The target was a MADF domain-containing protein from Trachymyrmex cornetzi.

Target sequence: MEKEEEFDYSNTYDASPDDLELIKLVRSNPGLWNNSLKIYNKIEEKNLVWSMIGQNLSTPLSGLDAQKKFSNLRSTFGRLYKKVVQSQPKSGSAGNHPVYIPSWPLYNELLFLKDAIKPRK

Starting antibody Fv (VH and VL, each numbered sequentially): VH: QVQLQQSGAEVKKPGSSVKVSCKASGGTFSNYAISWVRQAPGQGLEWMGGIIPIFGTTNYAQKFQGRVTITADESTSTAYMELSSLRSEDTAVYYCAQRDAYSTYFEYWGKGTLVTVSS VL: SYVLTQPPSASGTPGQRVAISCSGSNSNKRGGIVHWYQQLPGAAPKLLIYSFGLRASGVPDRFSGSNSGTSASLAISRLQSEDEADYYCAATDIRTDRTVFGGGTKVTVL

Predicted structure:
């Protein structure tokens, strides 16, 4: 088995300034993604927040389109995050495995989604 | 309900330092951010800086860079703000305010600590 | 540096509508989420409106917030004497990750 860090050069995902804007606005509204918050289960209030996020983008979107665009970004993050987790050494593994490092520029900006899925006490 | 208990009023001389405390109760301190906001007599609110314990980060307003130090002690659920090289224009009420680590709105506020700087 | 500008005062009689603007000195497309705080005389600030237009717990529905993407507005409909207070907008500058308060608006009920 070859022992080197795996780097995903096949990543062609868009990393536009508009995508970064959207991620930052969603991240600063934890009710949209943190299931420990009261607003997380309040659909009408969440829809209001999505609508206002869409209005605040440099290229404005409807709330529905902003939500859909973020859902696509979240799905991409989930696939890359799974690769990162699977690249970690496992108990009983023979030898070292390369750690997967995503090349997608937006990956680190979406790491808050990892923290949001951690169990809370 | 989160409650923020601040330390009592202080009178200080120019050139000295003050350390104000803010103890949180009724919530998980490590999941929140604490900011310090001051208000001079008859003036508006002025953000000084904040700490986010789960990220291990502090951030200061440029005006206070080098004079303010914000720390937190998770074991006591207490944040501290220390302001050095005090001047008379630092006379103000100092509020602590709490937000979620990721959000930008301050949901909970302390009652304020009056710091008077006079010779 | 990023600055939020509010009118220094606003006034109305009971039952009127008062609106307070909050404008950024930098691109509003990058200005972040605007929140509103009420400060009654002698009291600590209190969260009033968050995330553009959501009312904090216990805030009457005569308080509303809006955002055009270039500025934010707080409106008080059916103005009452207890609404006499200072009102502050706030946002986080996306470039520096620092919070900024507006200069505040003193609302007087005539």
């Amino acid at each position: 088995m070859e022992k080197e860090e795996e780097f995903d050069y096949s990543n062609t995902y868009d990393a536009s300034p508009d995508d970064l804007e959207l991620i930052k606005l969603v991240r600063s509204n934890p009710g949209l993604w943190n299931n420990s918050l009261k607003i997380y289960n309040k659909i009408e209030e969440k829809n209001l927040v999505w609508s206002m996020i869409g209005q605040n983008l440099s290229t404005p979107l409807s709330g529905l389109d902003a939500q859909k665009k973020f859902s696509n970004l979240r799905s991409t993050f989930g696939r890359l995050y799974k690769k990162v987790v699977q690249s970690q050494p496992k108990s009983g593994s023979a030898g070292n495995h390369p750690v997967y490092i995503p090349s997608w520029p937006l990956y680190n900006e979406l790491l808050f989604l990892k923290d949001a899925i951690k169990p809370r006490k | 309900q989160v409650q923020l208990q601040q330390s009592g009023a202080e009178v200080k001389k120019p050139g000295s330092s003050v350390k104000v405390s803010c103890k949180a109760s009724g919530g998980t301190f490590s999941n929140y951010a604490i900011s310090w906001v001051r208000q001079a007599p008859g003036q508006g609110l002025e953000w000084m800086g904040g700490i986010i314990p789960i990220f291990g980060t502090t951030n200061y307003a440029q005006k206070f860079q080098g004079r303010v130090t914000i720390t937190a002690d998770e074991s006591t659920s207490t944040a501290y703000m220390e302001l050095s090289s005090l001047r008379s224009e630092d006379t103000a009420v100092y509020y602590c305010a709490q937000r979620d680590a990721y959000s930008t709105y301050f949901e909970y506020w302390g009652k304020g600590t009056l710091v008077t700087v006079s010779s | 540096s990023y600055v939020l500008t509010q009118p220094p005062s606003a006034s109305g009689t009971p039952g009127q509508r008062v609106a307070i603007s909050c404008s950024g000195s930098n691109s509003n497309k990058r200005g972040g989420i605007v929140h509103w705080y009420q400060q009654l005389p002698g009291a600590a600030p209190k969260l009033l409106i968050y995330s553009f237009g959501l009312r904090a717990s216990g805030v009457p529905d005569r308080f509303s917030g809006s955002n055009s993407g270039t500025s934010a507005s707080l409106a008080i409909s059916r103005l009452q004497s207890e609404d006499e207070a200072d009102y502050y907008c706030a946002a986080t500058d996306i470039r520096t990750d620092r919070t900024v308060f507006g200069g505040g608006t003193k609302v007087t009920v005539l």

All structures and binding changes were computed rather than measured, and reflect a model's assessment of each variant's interface.

## VL G53V

It seemed from the prediction that the VL G53V variant bound the target more strongly than the starting design. Glycine at this CDR-L2 position had only grazed target L48, whereas valine packed against both L48 and M52. These hydrophobic residues lie about a turn apart on a target helix, and the branched side chain probably covered surface that glycine had left open. The variant became the template, the best design so far and the basis for further mutation.

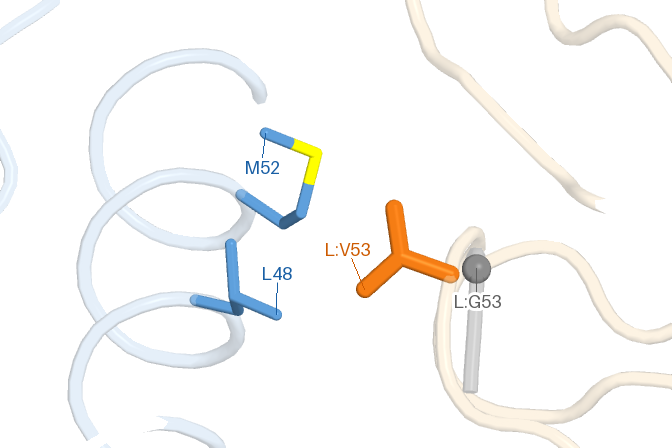
VL G53V beside target L48 and M52, with the old residue in gray, the new one in orange and the target's residues in blue. Here and below, any dashes link polar atoms that lie close in one sampled model; the text goes by what most predictions agree on, which may be fewer bonds.

## VH Y102V

In the presence of VH Y102V, predicted binding was greatly diminished. The CDR-H3 tyrosine had rested against target R27, W33 and F112. With valine the binder shifted, and the new side chain met target G31 and I39 instead. VL V53 also lost its packing on target L48, and VL I94 its packing on target K24. The rearrangement suggested that the aromatic ring helped position the whole Fv. The template was retained.

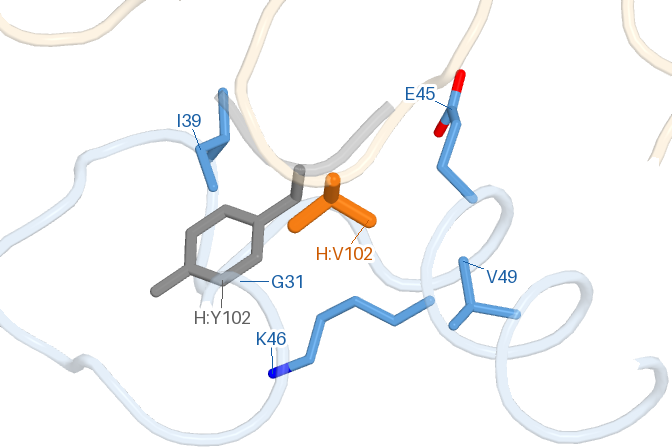
VH Y102V, with the old binder laid onto the new pose, and target G31, I39, E45, K46 and V49.

## VH Y102V/VL I94L

The VH Y102V/VL I94L variant was scored against the template, and its predicted binding was judged far worse. In the template, VH Y102 engaged target R27, W33 and F112, and VL I94 in CDR-L3 lay against target K24. The variant could not be placed reliably, so its contacts were unknown. VH Y102V had been very costly alone, and VL I94L evidently did not rescue it. Neither mutation was kept.

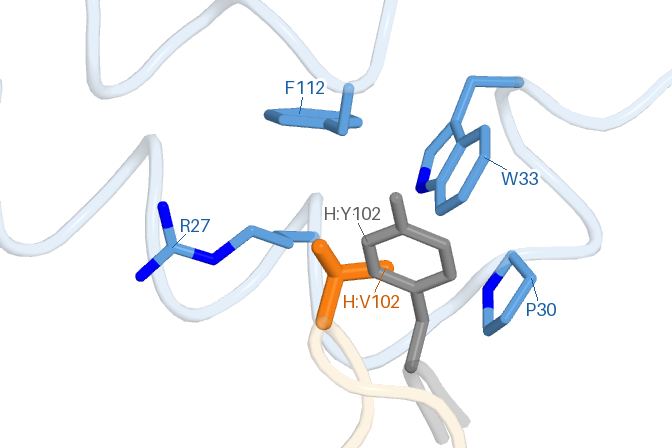
The VH Y102V site with target R27, P30, W33 and F112.

## VH S103D

As for VH S103D, the binder ended up with much weaker predicted binding. Serine and aspartate both packed against target P30 from this CDR-H3 position, so the contacts alone did not explain the loss. Aspartate is larger and charged, and may have fitted poorly against the nonpolar proline ring. Serine was retained.

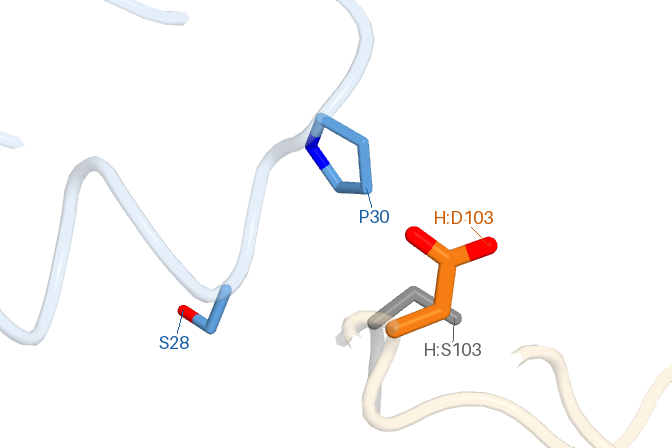
VH S103D beside target S28 and P30.

## VL G32F/I33V

VL G32F/I33V made predicted binding stronger. In CDR-L1, VL G32 had lightly touched target N56, and phenylalanine brushed both N56 and L25. VL I33 had packed on target L25, whereas the shorter valine made only glancing contact with L25, S28 and N29. No firmer packing accounted for the gain, and the two mutations could not be credited separately. Both entered the template, joining VL G53V.

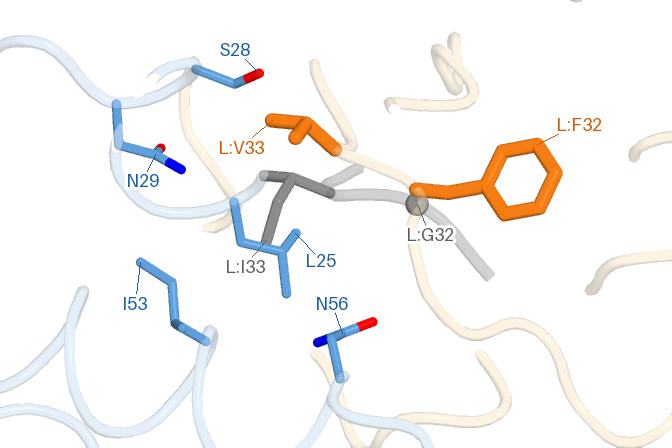
VL G32F/I33V with target L25, S28, N29, I53 and N56.

## VH Y102L

With VH Y102L installed, the Fv was predicted to be a far inferior binder. Leucine kept the tyrosine's packing on target W33 but lost R27 and F112. Hydrophobicity alone thus seemed insufficient here. A broad, flat ring can lie against an arginine side chain and neighbouring aromatics at once, which leucine apparently could not do. The template was unchanged.

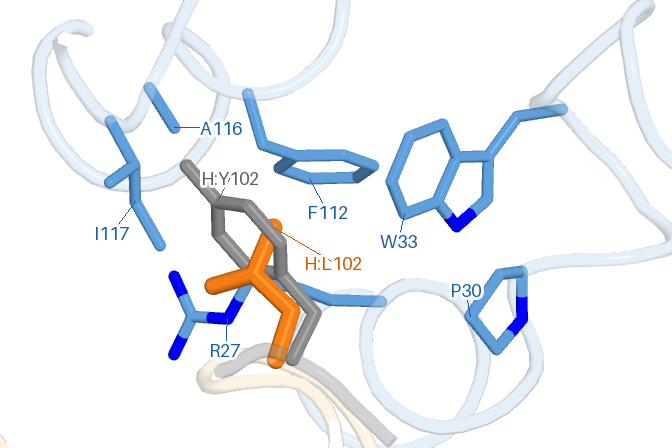
VH Y102L with target R27, P30, W33, F112, A116 and I117.

## VH S103I/VL F52Y

The VH S103I/VL F52Y variant seemed, in the model, to bind much less strongly than the template. VH I103 packed on target P30, as serine had. In CDR-L2, VL F52 had packed on target M52 and N56, while tyrosine kept M52 and hydrogen-bonded to N56. The backbone of VL G69 gained a hydrogen bond to target Q55, but VL V53 lost its packing on target M52. The new hydrogen bonds did not ensure a better result, and the loss could not be assigned to either mutation. Both were discarded.

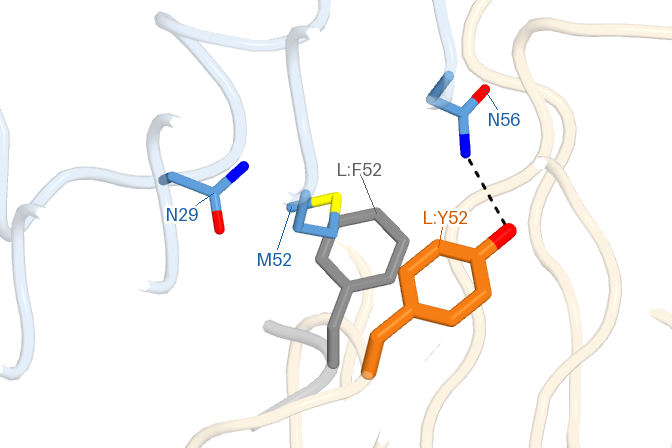
The VL F52Y site with target N29, M52 and N56.

## VH G56D

In the presence of VH G56D, predicted binding appeared essentially unaffected. Neither glycine nor aspartate at this CDR-H2 position made lasting contact with the target, which probably explained why the added charge was tolerated. The mutation was not carried forward.

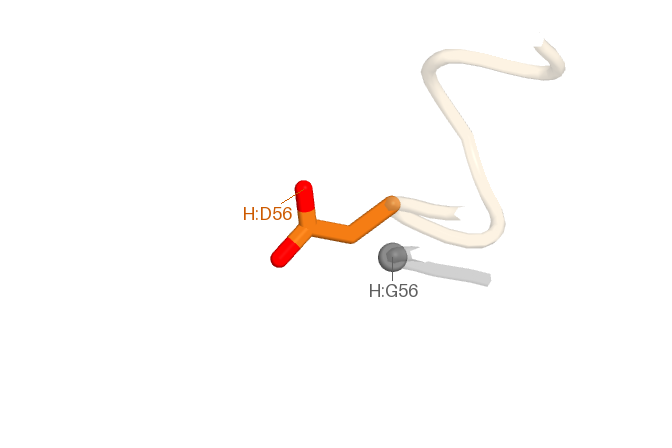
VH G56D, with no target residue close enough to be drawn.

## VL F52L

When the VL F52L variant was compared with the template, its predicted binding was judged worse. Phenylalanine had spanned target M52 and N56, but leucine packed only on M52. Elsewhere, VL I94 lost its packing on target L25. The smaller side chain probably could not cover both turns of the target helix. Phenylalanine was retained.

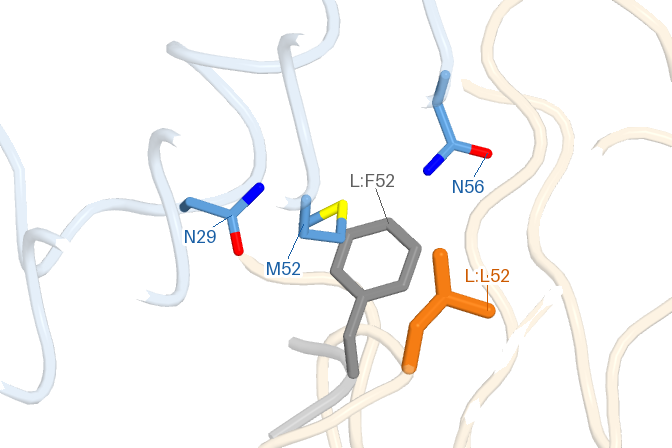
VL F52L with target N29, M52 and N56.

## VL S51Y/V53Q

As for VL S51Y/V53Q, the binder ended up far weaker in the prediction. VL S51 had hydrogen-bonded to target N29, and VL V53 had packed on target L48 and M52. No dependable pose was obtained for the variant. Tyrosine may have been too bulky for the serine's place, or glutamine too polar for the hydrophobic patch, but these possibilities were not separated. Neither mutation was adopted.

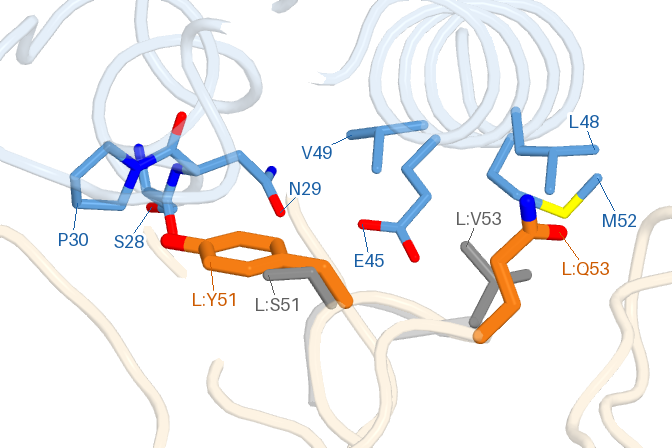
VL S51Y/V53Q, laid onto the template's pose, with target S28, N29, P30, E45, L48, V49 and M52.

## VL K29L

VL K29L strengthened predicted binding. Lysine and leucine at this CDR-L1 position each made only marginal contact with target N56, so direct contacts did not explain the improvement. Exchanging a flexible, charged side chain for a nonpolar one may have helped the loop settle against the target. The mutation was added to the template.

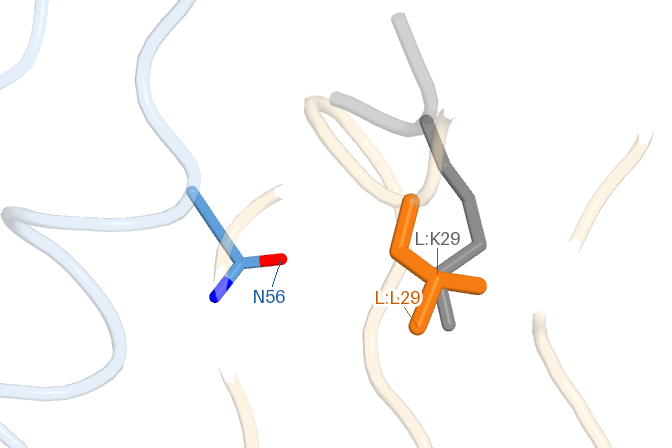
VL K29L beside target N56.

## VH A33G

With VH A33G installed, the Fv was predicted to be a roughly equivalent binder. This CDR-H1 position had no persistent target contact before or after the mutation, so removing the methyl group presumably cost the interface little. Alanine was retained.

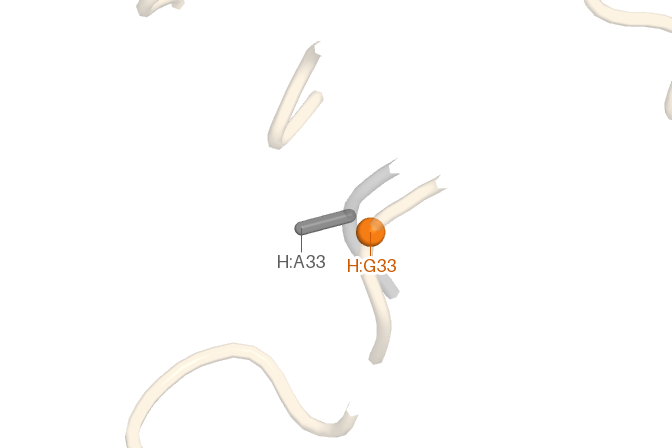
VH A33G, with no target residue near enough to be shown.

## VH S103G/VL D93N

The VH S103G/VL D93N variant appeared, by prediction, to bind about as strongly as the template. VH S103 had packed on target P30, whereas glycine just skimmed S28 and P30, and the adjacent VH Y102 gained packing on target A116. VL position 93, in CDR-L3, had no stable target contact as aspartate or asparagine. The serine side chain therefore seemed dispensable, at least in this pairing. The template stayed as it was.

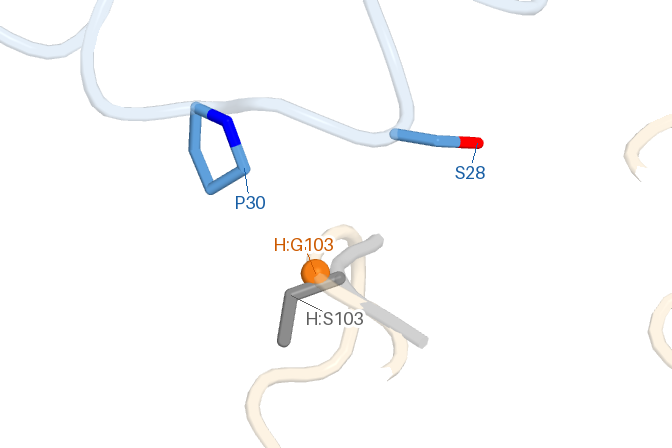
The VH S103G site with target S28 and P30.

## VH Y102G

In the presence of VH Y102G, modelled binding was sharply diminished. The tyrosine's packing on target R27, W33 and F112 gave way to faint contacts with R27, S28, P30 and W33. Together with the valine and leucine variants, this suggested that the site needed a large aromatic side chain to fill it. Tyrosine was retained.

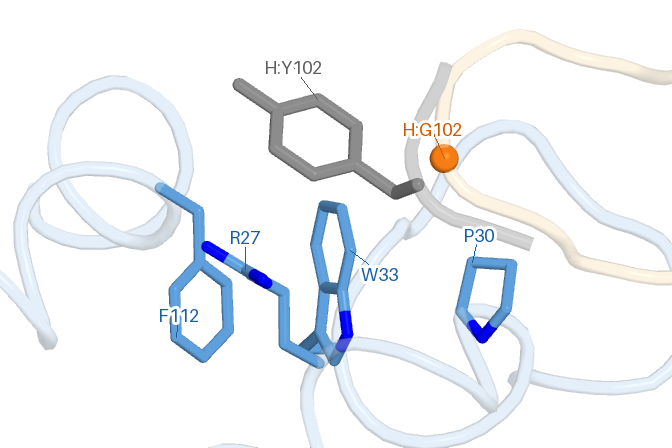
VH Y102G with target R27, P30, W33 and F112.

## VL L29F/L54F

Against the template, the predicted binding of the VL L29F/L54F variant was judged far worse. VL position 29 still only grazed target N56, and VL position 54, in CDR-L2, still packed on target I39, E45 and V49. The changes lay around them. VL R30 lost its hydrogen bond to the backbone of target Q55, and VL F52 lost its packing on target N56. The framework residue VL N67 exchanged a hydrogen bond to target N56 for packing on M52, while the backbone of VL F32 gained a hydrogen bond to N56. One or both larger rings may have disturbed the fit around target Q55 and N56. Neither mutation was kept.

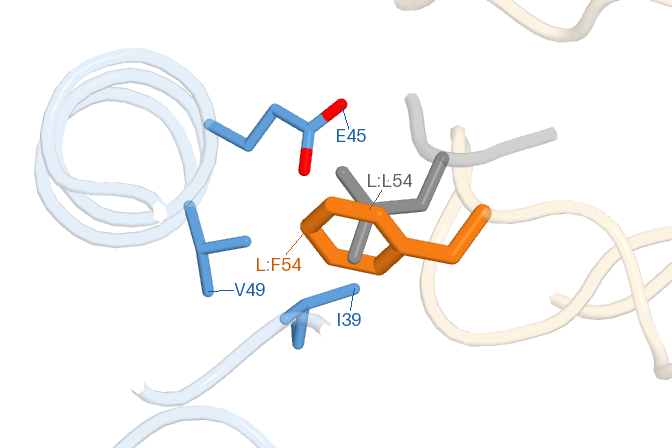
The VL L54F site with target I39, E45 and V49.

## VH S103L

As for VH S103L, the binder ended up with far poorer predicted binding. Leucine packed on target S28 as well as P30, which serine had already contacted, but VH Y102 lost its packing on target W33. The added bulk probably displaced the neighbouring tyrosine. A size limit would also fit the losses with aspartate and with the isoleucine-containing variant, and the tolerance of glycine. The template was retained.

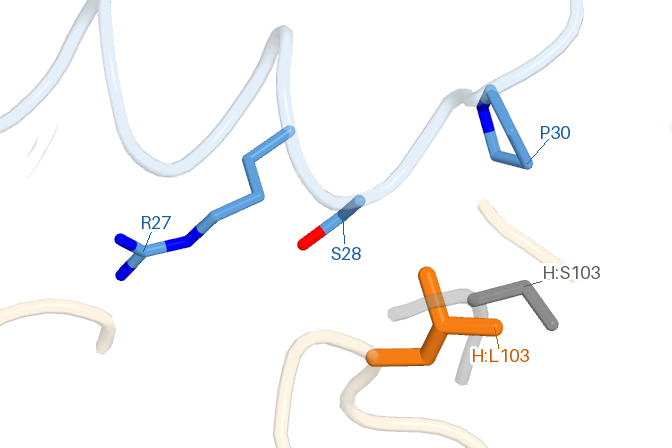
VH S103L with target R27, S28 and P30.

## Final design and interface preferences

The best design overall carried VL K29L/G32F/I33V/G53V and an unchanged VH. It was predicted to bind far better than the starting design, with a confidently modelled interface.

Final sequence: VH: QVQLQQSGAEVKKPGSSVKVSCKASGGTFSNYAISWVRQAPGQGLEWMGGIIPIFGTTNYAQKFQGRVTITADESTSTAYMELSSLRSEDTAVYYCAQRDAYSTYFEYWGKGTLVTVSS VL: SYVLTQPPSASGTPGQRVAISCSGSNSNLRGFVVHWYQQLPGAAPKLLIYSFVLRASGVPDRFSGSNSGTSASLAISRLQSEDEADYYCAATDIRTDRTVFGGGTKVTVL

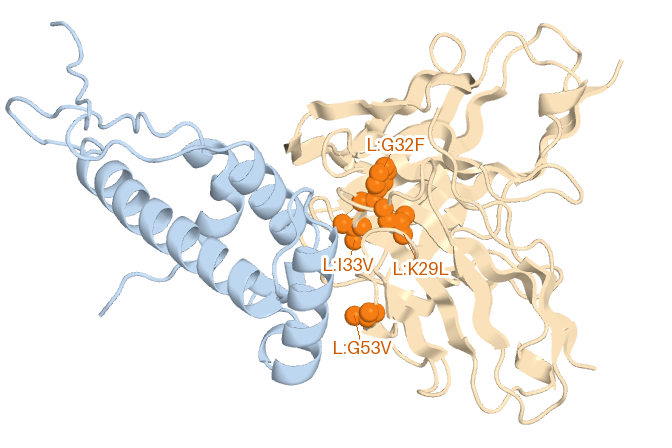
The whole final complex, with the target in pale blue, the binder in pale orange and side chains that differ from the start as orange spheres.

In CDR-H3, the predictions favored a large aromatic at VH 102 against target R27, W33 and F112, although tyrosine was the only aromatic examined. Beside it, they favored a small residue at VH 103, facing target P30.

In CDR-L2, they favored nonpolar coverage of the target helix, with VL F52 on target M52 and N56, and VL V53 on target L48 and M52. VL L54 packed on target I39, E45 and V49, and VL S51 hydrogen-bonded to target N29, though neither was mutated alone. In CDR-L1, leucine was preferred to lysine at VL 29, and the VL F32/V33 pair to the original residues.

Target N56 was a focus of the final interface, hydrogen-bonding to VL N67 and, backbone to backbone, to VL G31. VL R30 packed along target N56, L57 and S58 and hydrogen-bonded to the backbone of Q55 and L57. VL I94 covered target E21, K24 and L25.

The predictions argued against smaller, nonaromatic residues at VH 102, added bulk or negative charge at VH 103, leucine at VL 52, and the VL S51Y/V53Q and L29F/L54F combinations. The mutations at VH 33 and VH 56, which made no steady target contact, offered no predicted benefit.